Student: A lysine on one of this target's helices sits between two acidic side chains of a nanobody. What are we looking at?

Tutor: A bacterial DUF4256 domain-containing protein and a designed binder. Every structure and binding effect here, however plausible, is computed rather than measured.

Student: The target sequence is: MEITGGEPDVVGHDKEKGEYIFYDRSAESPKGRRSVCYDREGLESRKKHKPENDAIDMATAMGIELLTEEQYRALQKLENFDMKTSSWVQTPSDIRELGGALFCDCRFGHVFVYHNGAESYYAARGFRGSLRV

The starting nanobody, numbered sequentially rather than by an antibody scheme, is: QVQLQESGGGLVQAGGSLRLSCAASGSISNIQLMGWYRQAPGKQRELVAAITNDGSAIYANSVKGRFTISRDNAANTVYLQMNSLKPEDTAVYYCNVDRFSGSSENQEYWGQGTQVTVSS

Predicted starting complex, target first:
């Protein structure tokens, strides 16, 4: 089990699948999980200044899934995080097929959902995930 | 407008169990997040548990392992099974739902509250 984060993870349960869910509750994503494009296709579409990796491939290698917007908002109800960083979230296919991807943060005490091109990356943008066991 | 009807509160001895229910009605399309908060006298309202449309649940540390949240999407109803109750669980419990759609405004709705009293 590969759990990454600072504080003990919140344990959830998916009754229909009989699974427990561990969430990343770290206050801010570490530097090793930031400065990434959304996915491999986004990364490969860049002609210059390619980052070394993308959020989906890294999450897959860690054995986690990106949070959905619903999961992200639920987790923010427990404790505010991403007050300095931001996190890619699972992007609906209709948005992704048009070249976009979604990310979230918490500013001014409010959760925001934003969009950008899946190929974009910034030093403060990383990802968060959940682990099902 | 969404209306929330809570039930299941009451008085119970420590170690006992209660099951809260909250049914949502009215303009109920796009309810994505349902949950329970509680407020003890003199304290701030705090999240107890929340559950997403696909069944993913989040719990406050103080209730983890003792409480189970679930929902019936067809009935737009959320439940809180509270086991191994302690006097510190005494509070008014509020049902909470969020409606949100992409970039639209979030709409948050609250129930009237149901009293849970746990005697020692």
């Amino acid at each position: 089990m590969e759990i990454t984060g600072g504080e003990p993870d919140v344990v959830g349960h998916d009754k229909e699948k009989g699974e427990y869910i561990f969430y990343d509750r770290s206050a801010e994503s570490p530097k090793g999980r930031r400065s990434v494009c959304y996915d491999r296709e986004g990364l490969e579409s860049r002609k210059k200044h390619k980052p070394e990796n993308d959020a989906i491939d890294m999450a897959t290698a860690m054995g986690i899934e990106l949070l959905t917007e619903e999961q992200y908002r639920a987790l923010q109800k427990l404790e505010n995080f991403d007050m300095k960083t931001s996190s890619w979230v699972q992007t609906p296919s209709d948005i992704r097929e048009l070249g976009g991807a979604l990310f979230c943060d918490c500013r001014f005490g409010h959760v925001f959902v934003y969009h950008n091109g899946a190929e974009s990356y910034y030093a403060a943008r990383g990802f968060r995930g959940s682990l099902r066991v | 407008q969404v209306q929330l009807q809570e039930s299941g509160g009451g008085l119970v001895q420590a170690g006992g169990s209660l099951r809260l229910s909250c049914a949502a009605s009215g303009s109920i399309s796009n309810i994505q997040l349902m949950g329970w908060y509680r407020q003890a006298p003199g304290k701030q309202r705090e999240l107890v548990a929340a559950i997403t449309n696909d069944g993913s649940a989040i719990y406050a540390n103080s209730v983890k392992g003792r409480f189970t949240i679930s929902r019936d999407n067809a009935a737009n109803t959320v439940y809180l099974q509270m086991n191994s109750l302690k006097p510190e669980d005494t509070a008014v419990y509020y049902c909470n739902v969020d409606r949100f759609s992409g970039s639209s405004e979030n709409q948050e709705y609250w129930g009237q509250g149901t009293q849970v009293t746990v005697s020692s």

How do they meet?

Tutor: That lysine, target K77, forms salt bridges with the binder's D98 and E108 in CDR3. CDR1 rests on the same helix, while CDR2 spans the helix and neighbouring strands.

Student: What does S56H do? Binder S56 hydrogen-bonds to target Q71 and R132.

Tutor: It ranks worse, with no reliable pose. A histidine ring may be too bulky there.

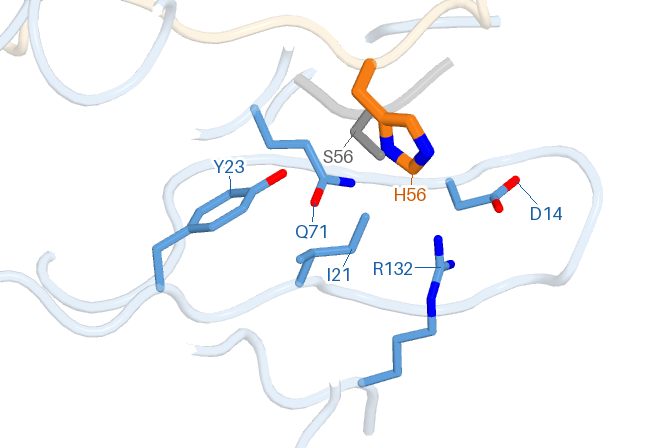
S56H near target Y23, Q71 and R132, with the old side chain gray, the new orange and target residues blue. In every panel, a dashed line is a polar contact in that particular model; only those that persist from model to model count as bonds in the text.

Student: And N53S/A57T? Binder N53 bonds through its backbone to target E70, and A57 grazes the strand around H13.

Tutor: This mutant comes out ahead in the prediction and becomes the working design. S53 adds a second hydrogen bond to E70, while T57 bonds to target Y23 and the H13 backbone. Either mutation could be responsible.

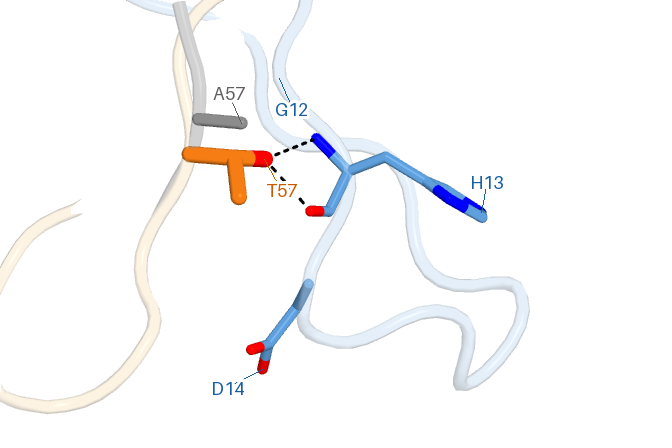
A57T beside target G12, H13 and D14.

Student: T57W/Y59I changes that threonine and binder Y59, whose backbone pairs with target V11.

Tutor: It is inferior by the score. W57 lies against V11, G12 and H13 but loses the Y23 bond, and I59 loses the V11 pairing. The extra packing perhaps cannot repay those losses.

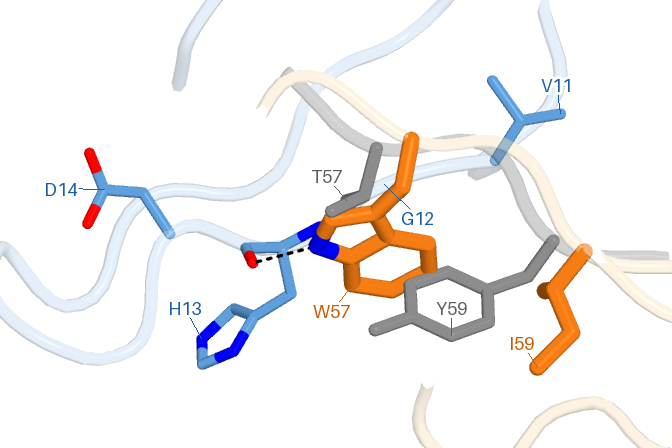
T57W/Y59I beside target V11 through D14.

Student: What about L33I? That CDR1 leucine lies against target R73, A74 and K77.

Tutor: It is predicted to improve binding, and joins the working design. Isoleucine keeps those contacts and reaches E70 too. Branching nearer the backbone probably fits this helix face more closely.

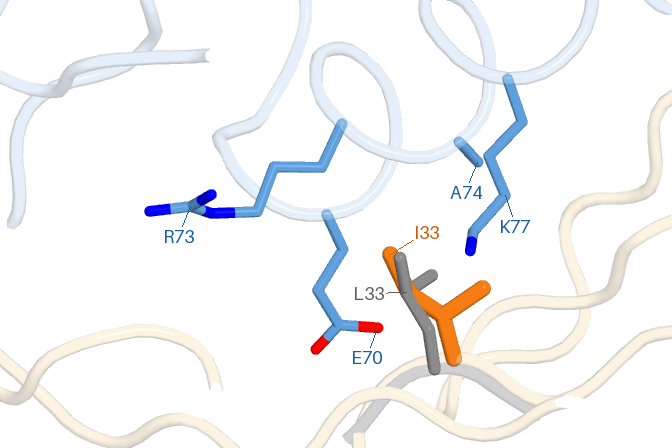
L33I against target E70, R73, A74 and K77.

Student: Consider G55N/T57M/N106D. Binder G55 skims target H13 and D14, T57 bonds to H13 and Y23, and N106 touches R73.

Tutor: The mutant ranks worse. D106 gains a salt bridge to R73, but M57 merely rests on H13 and N55 has no lasting contact. The lost hydrogen bonds may matter, though the three effects cannot be separated.

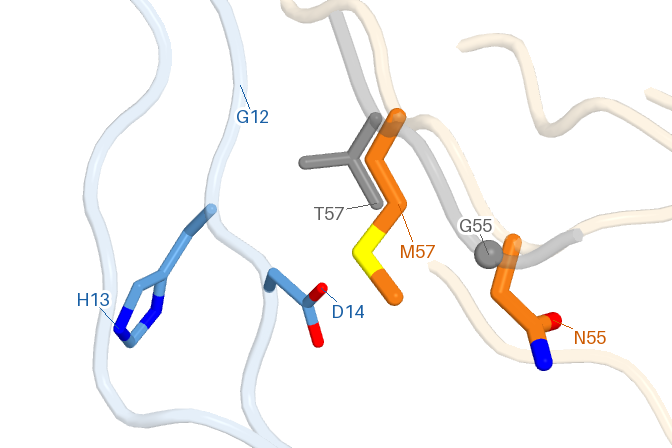
T57M and G55N near target G12, H13 and D14.

Student: How does T52L/F100R/S104R fare? Binder T52 touches target E70 and Q71, F100 covers E69, E70 and R73, and S104 has no stable partner.

Tutor: It is superior by the score, so all three carry forward. L52 extends to A74, and both arginines form salt bridges with E69, although R100 also nears the positive R73. Added packing and charge pairing plausibly help, but no mutation earns individual credit.

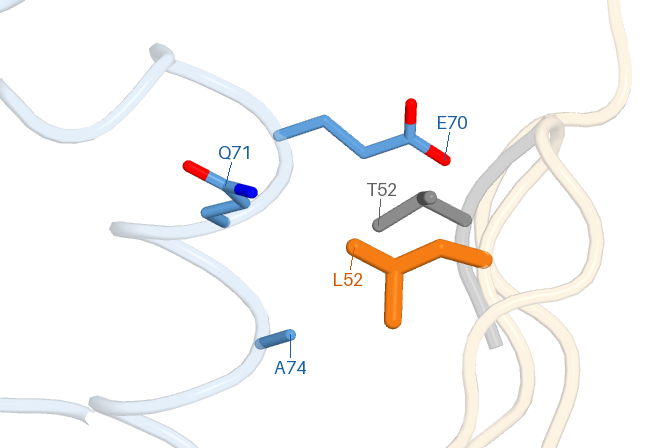
T52L beside target E70, Q71 and A74.

Student: Suppose S53N restores the asparagine, replacing the serine that bonds twice to target E70.

Tutor: That is predicted to impair binding. N53 makes no consistent contact, and binder I33 slips off E70. The short hydroxyl side chain seems better placed to meet this carboxylate.

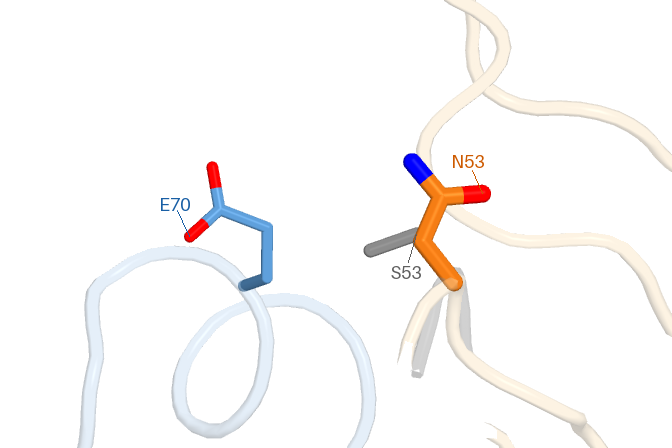
S53N next to target E70.

Student: S53A/D54N/Y59F replaces the same serine, binder D54 near the like-charged target D14, and Y59, now just brushing V11 and L78.

Tutor: It comes out behind in the prediction. The charge clash goes and F59 pairs with the V11 backbone, but both bonds from position 53 to E70 vanish, and binder I33 and L52 each lose a helix contact. Removing the hydroxyl is a likely cause.

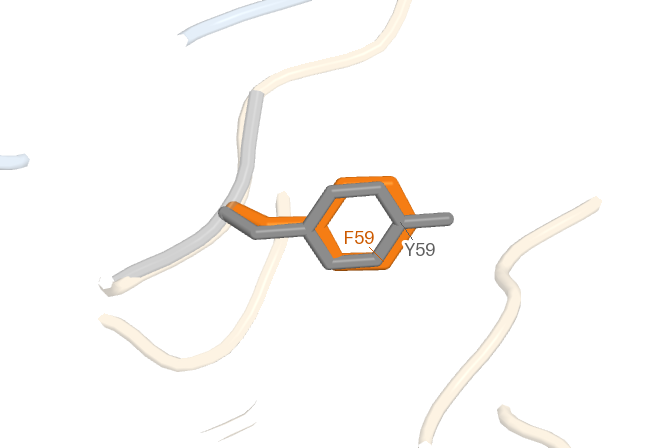
Y59F, with no target residue close enough to draw.

Student: And S53D/T57Y? Binder S53 holds target E70, while T57 pairs backbone to backbone with H13.

Tutor: This one is inferior by the score. Y57 settles against G12 and H13, but D53 loses hold of E70. An aspartate would be expected to repel that glutamate.

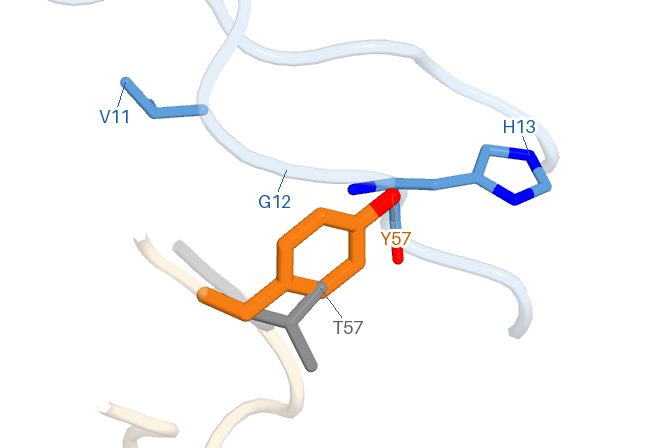
T57Y near target V11, G12 and H13.

Student: What of T57S/Y59R, at the H13 backbone pairing and the faint contacts with target V11 and L78?

Tutor: It ranks about level, so the working design stands. S57 keeps the pairing, which needs no particular side chain, and R59 stays as peripheral as the tyrosine.

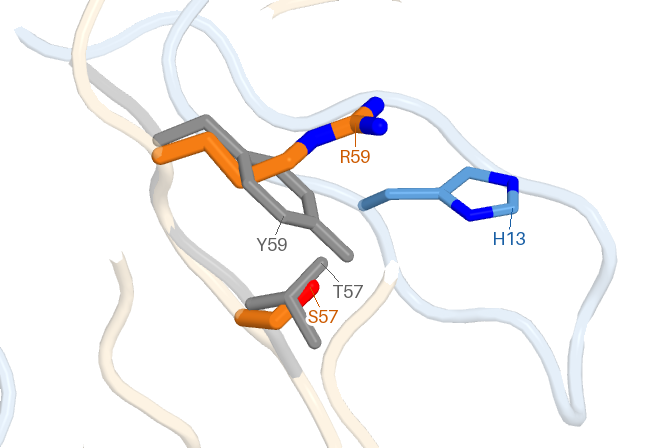
T57S/Y59R with target H13.

Student: Does G55Q matter? The binder's glycine only grazes target H13.

Tutor: Predicted binding is essentially unchanged, and it is not kept. Glutamine also just grazes H13, apparently adding little.

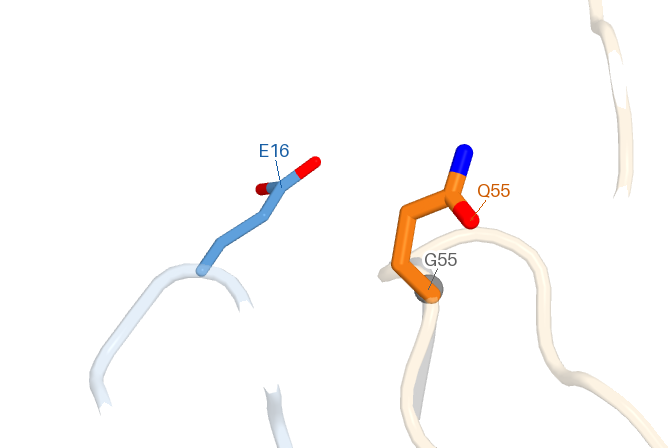
G55Q near target E16.

Student: Take I33L/T57K/D98Y. Binder I33 spans target E70, R73, A74 and K77, T57 pairs with H13, and D98 forms a salt bridge with K77.

Tutor: It comes out far behind in the prediction. K57 preserves the pairing, but L33 no longer packs against E70 or R73, despite a backbone bond to E70. Y98 trades the K77 bridge for contact with R73, and binder R104 loses its bridge to E69. Disrupted charge pairs and looser packing probably combine.

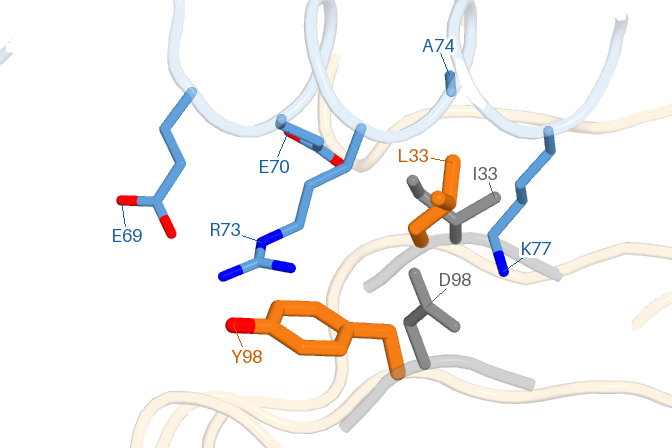
I33L and D98Y beside target E69, E70, R73, A74 and K77.

Student: What does T57Y do alone, at that backbone pairing with target H13?

Tutor: The score hardly moves, and threonine stays. Y57 retains the pairing, adds a bond to H13 and touches K15, while binder I58 loses Y23. Extra contacts need not help. This also points to S53D as the liability in S53D/T57Y.

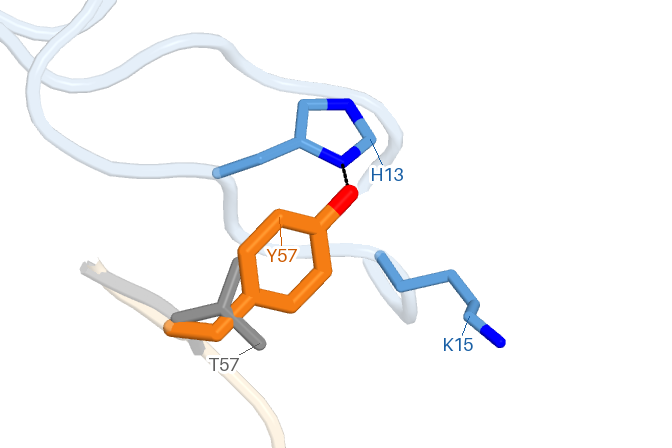
T57Y beside target H13 and K15.

Student: And I33L/I58K? Binder I33 lies along the helix, and I58 nestles against target Y23, A74 and L78.

Tutor: It ranks far worse, and no trustworthy pose emerges. Burying a lysine's charge in that hydrophobic patch would be costly, though I33L may contribute.

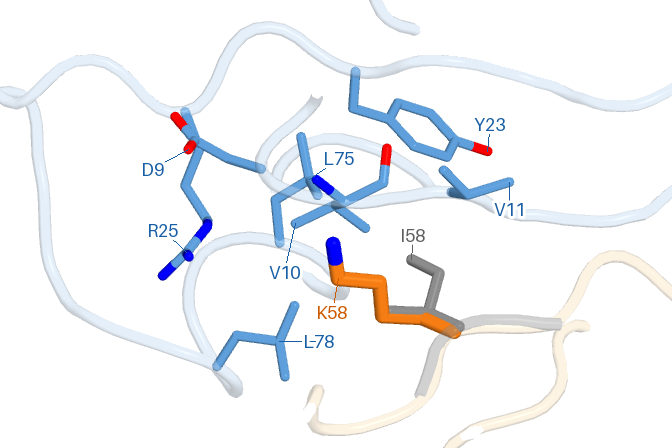
I58K laid onto the earlier design's pose, near target V11, Y23, R25, L75 and L78.

Student: What about I33L by itself, replacing the isoleucine on target E70, R73, A74 and K77?

Tutor: It is predicted to impair binding. Leucine keeps only A74 and K77, and binder L52 and I58 both lose A74, suggesting that these side chains fit as a group. The loss is smaller than in the two combinations containing I33L, so their other mutations probably add harm.

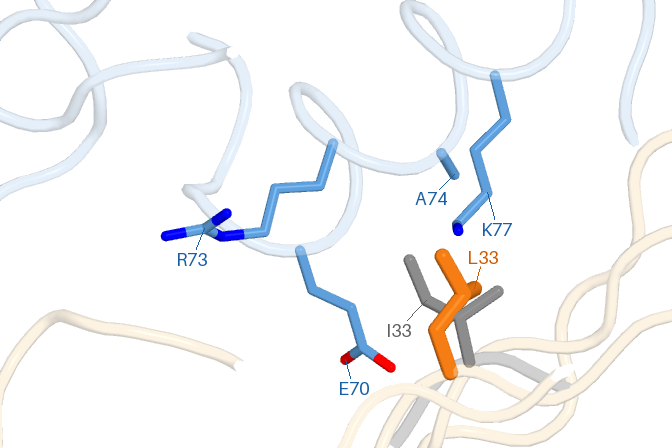
I33L against target E70, R73, A74 and K77.

Student: Which design is best overall?

Tutor: The one carrying L33I/T52L/N53S/A57T/F100R/S104R. It ranks far better than the start, with moderate confidence in its predicted interface.

Its sequence is: QVQLQESGGGLVQAGGSLRLSCAASGSISNIQIMGWYRQAPGKQRELVAAILSDGSTIYANSVKGRFTISRDNAANTVYLQMNSLKPEDTAVYYCNVDRRSGSRENQEYWGQGTQVTVSS

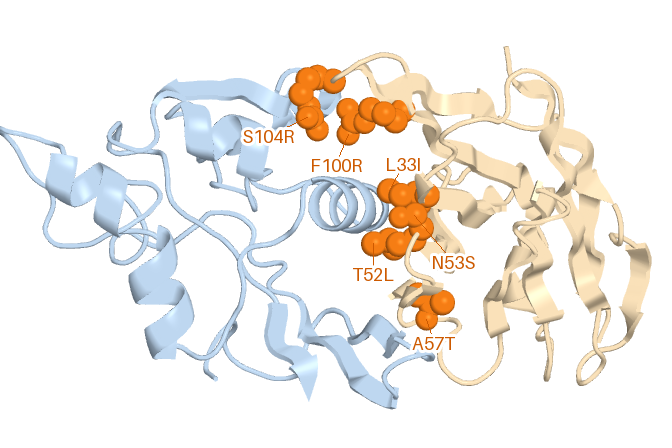
The final complex, with the target pale blue, the binder pale orange and side chains differing from the start as orange spheres.

Student: So what does this target want?

Tutor: The predictions favor a close fit along the helix from target E69 to L78. The clearest preferences are binder I33 over leucine on that helix and the small hydroxyl of S53 at target E70. The best design also sets hydrophobic L52 and I58 around target A74, acidic D98 and E108 at K77, and basic R100 and R104 at E69, though none is tested alone.

Binder positions 55, 57 and 59 tolerate some substitutions without gain, with 57 pairing through its backbone to target H13. The predictions argue against histidine at binder 56 and asparagine at 53 and, less directly, against alanine or aspartate at 53, lysine at 58 and giving up the acid at 98.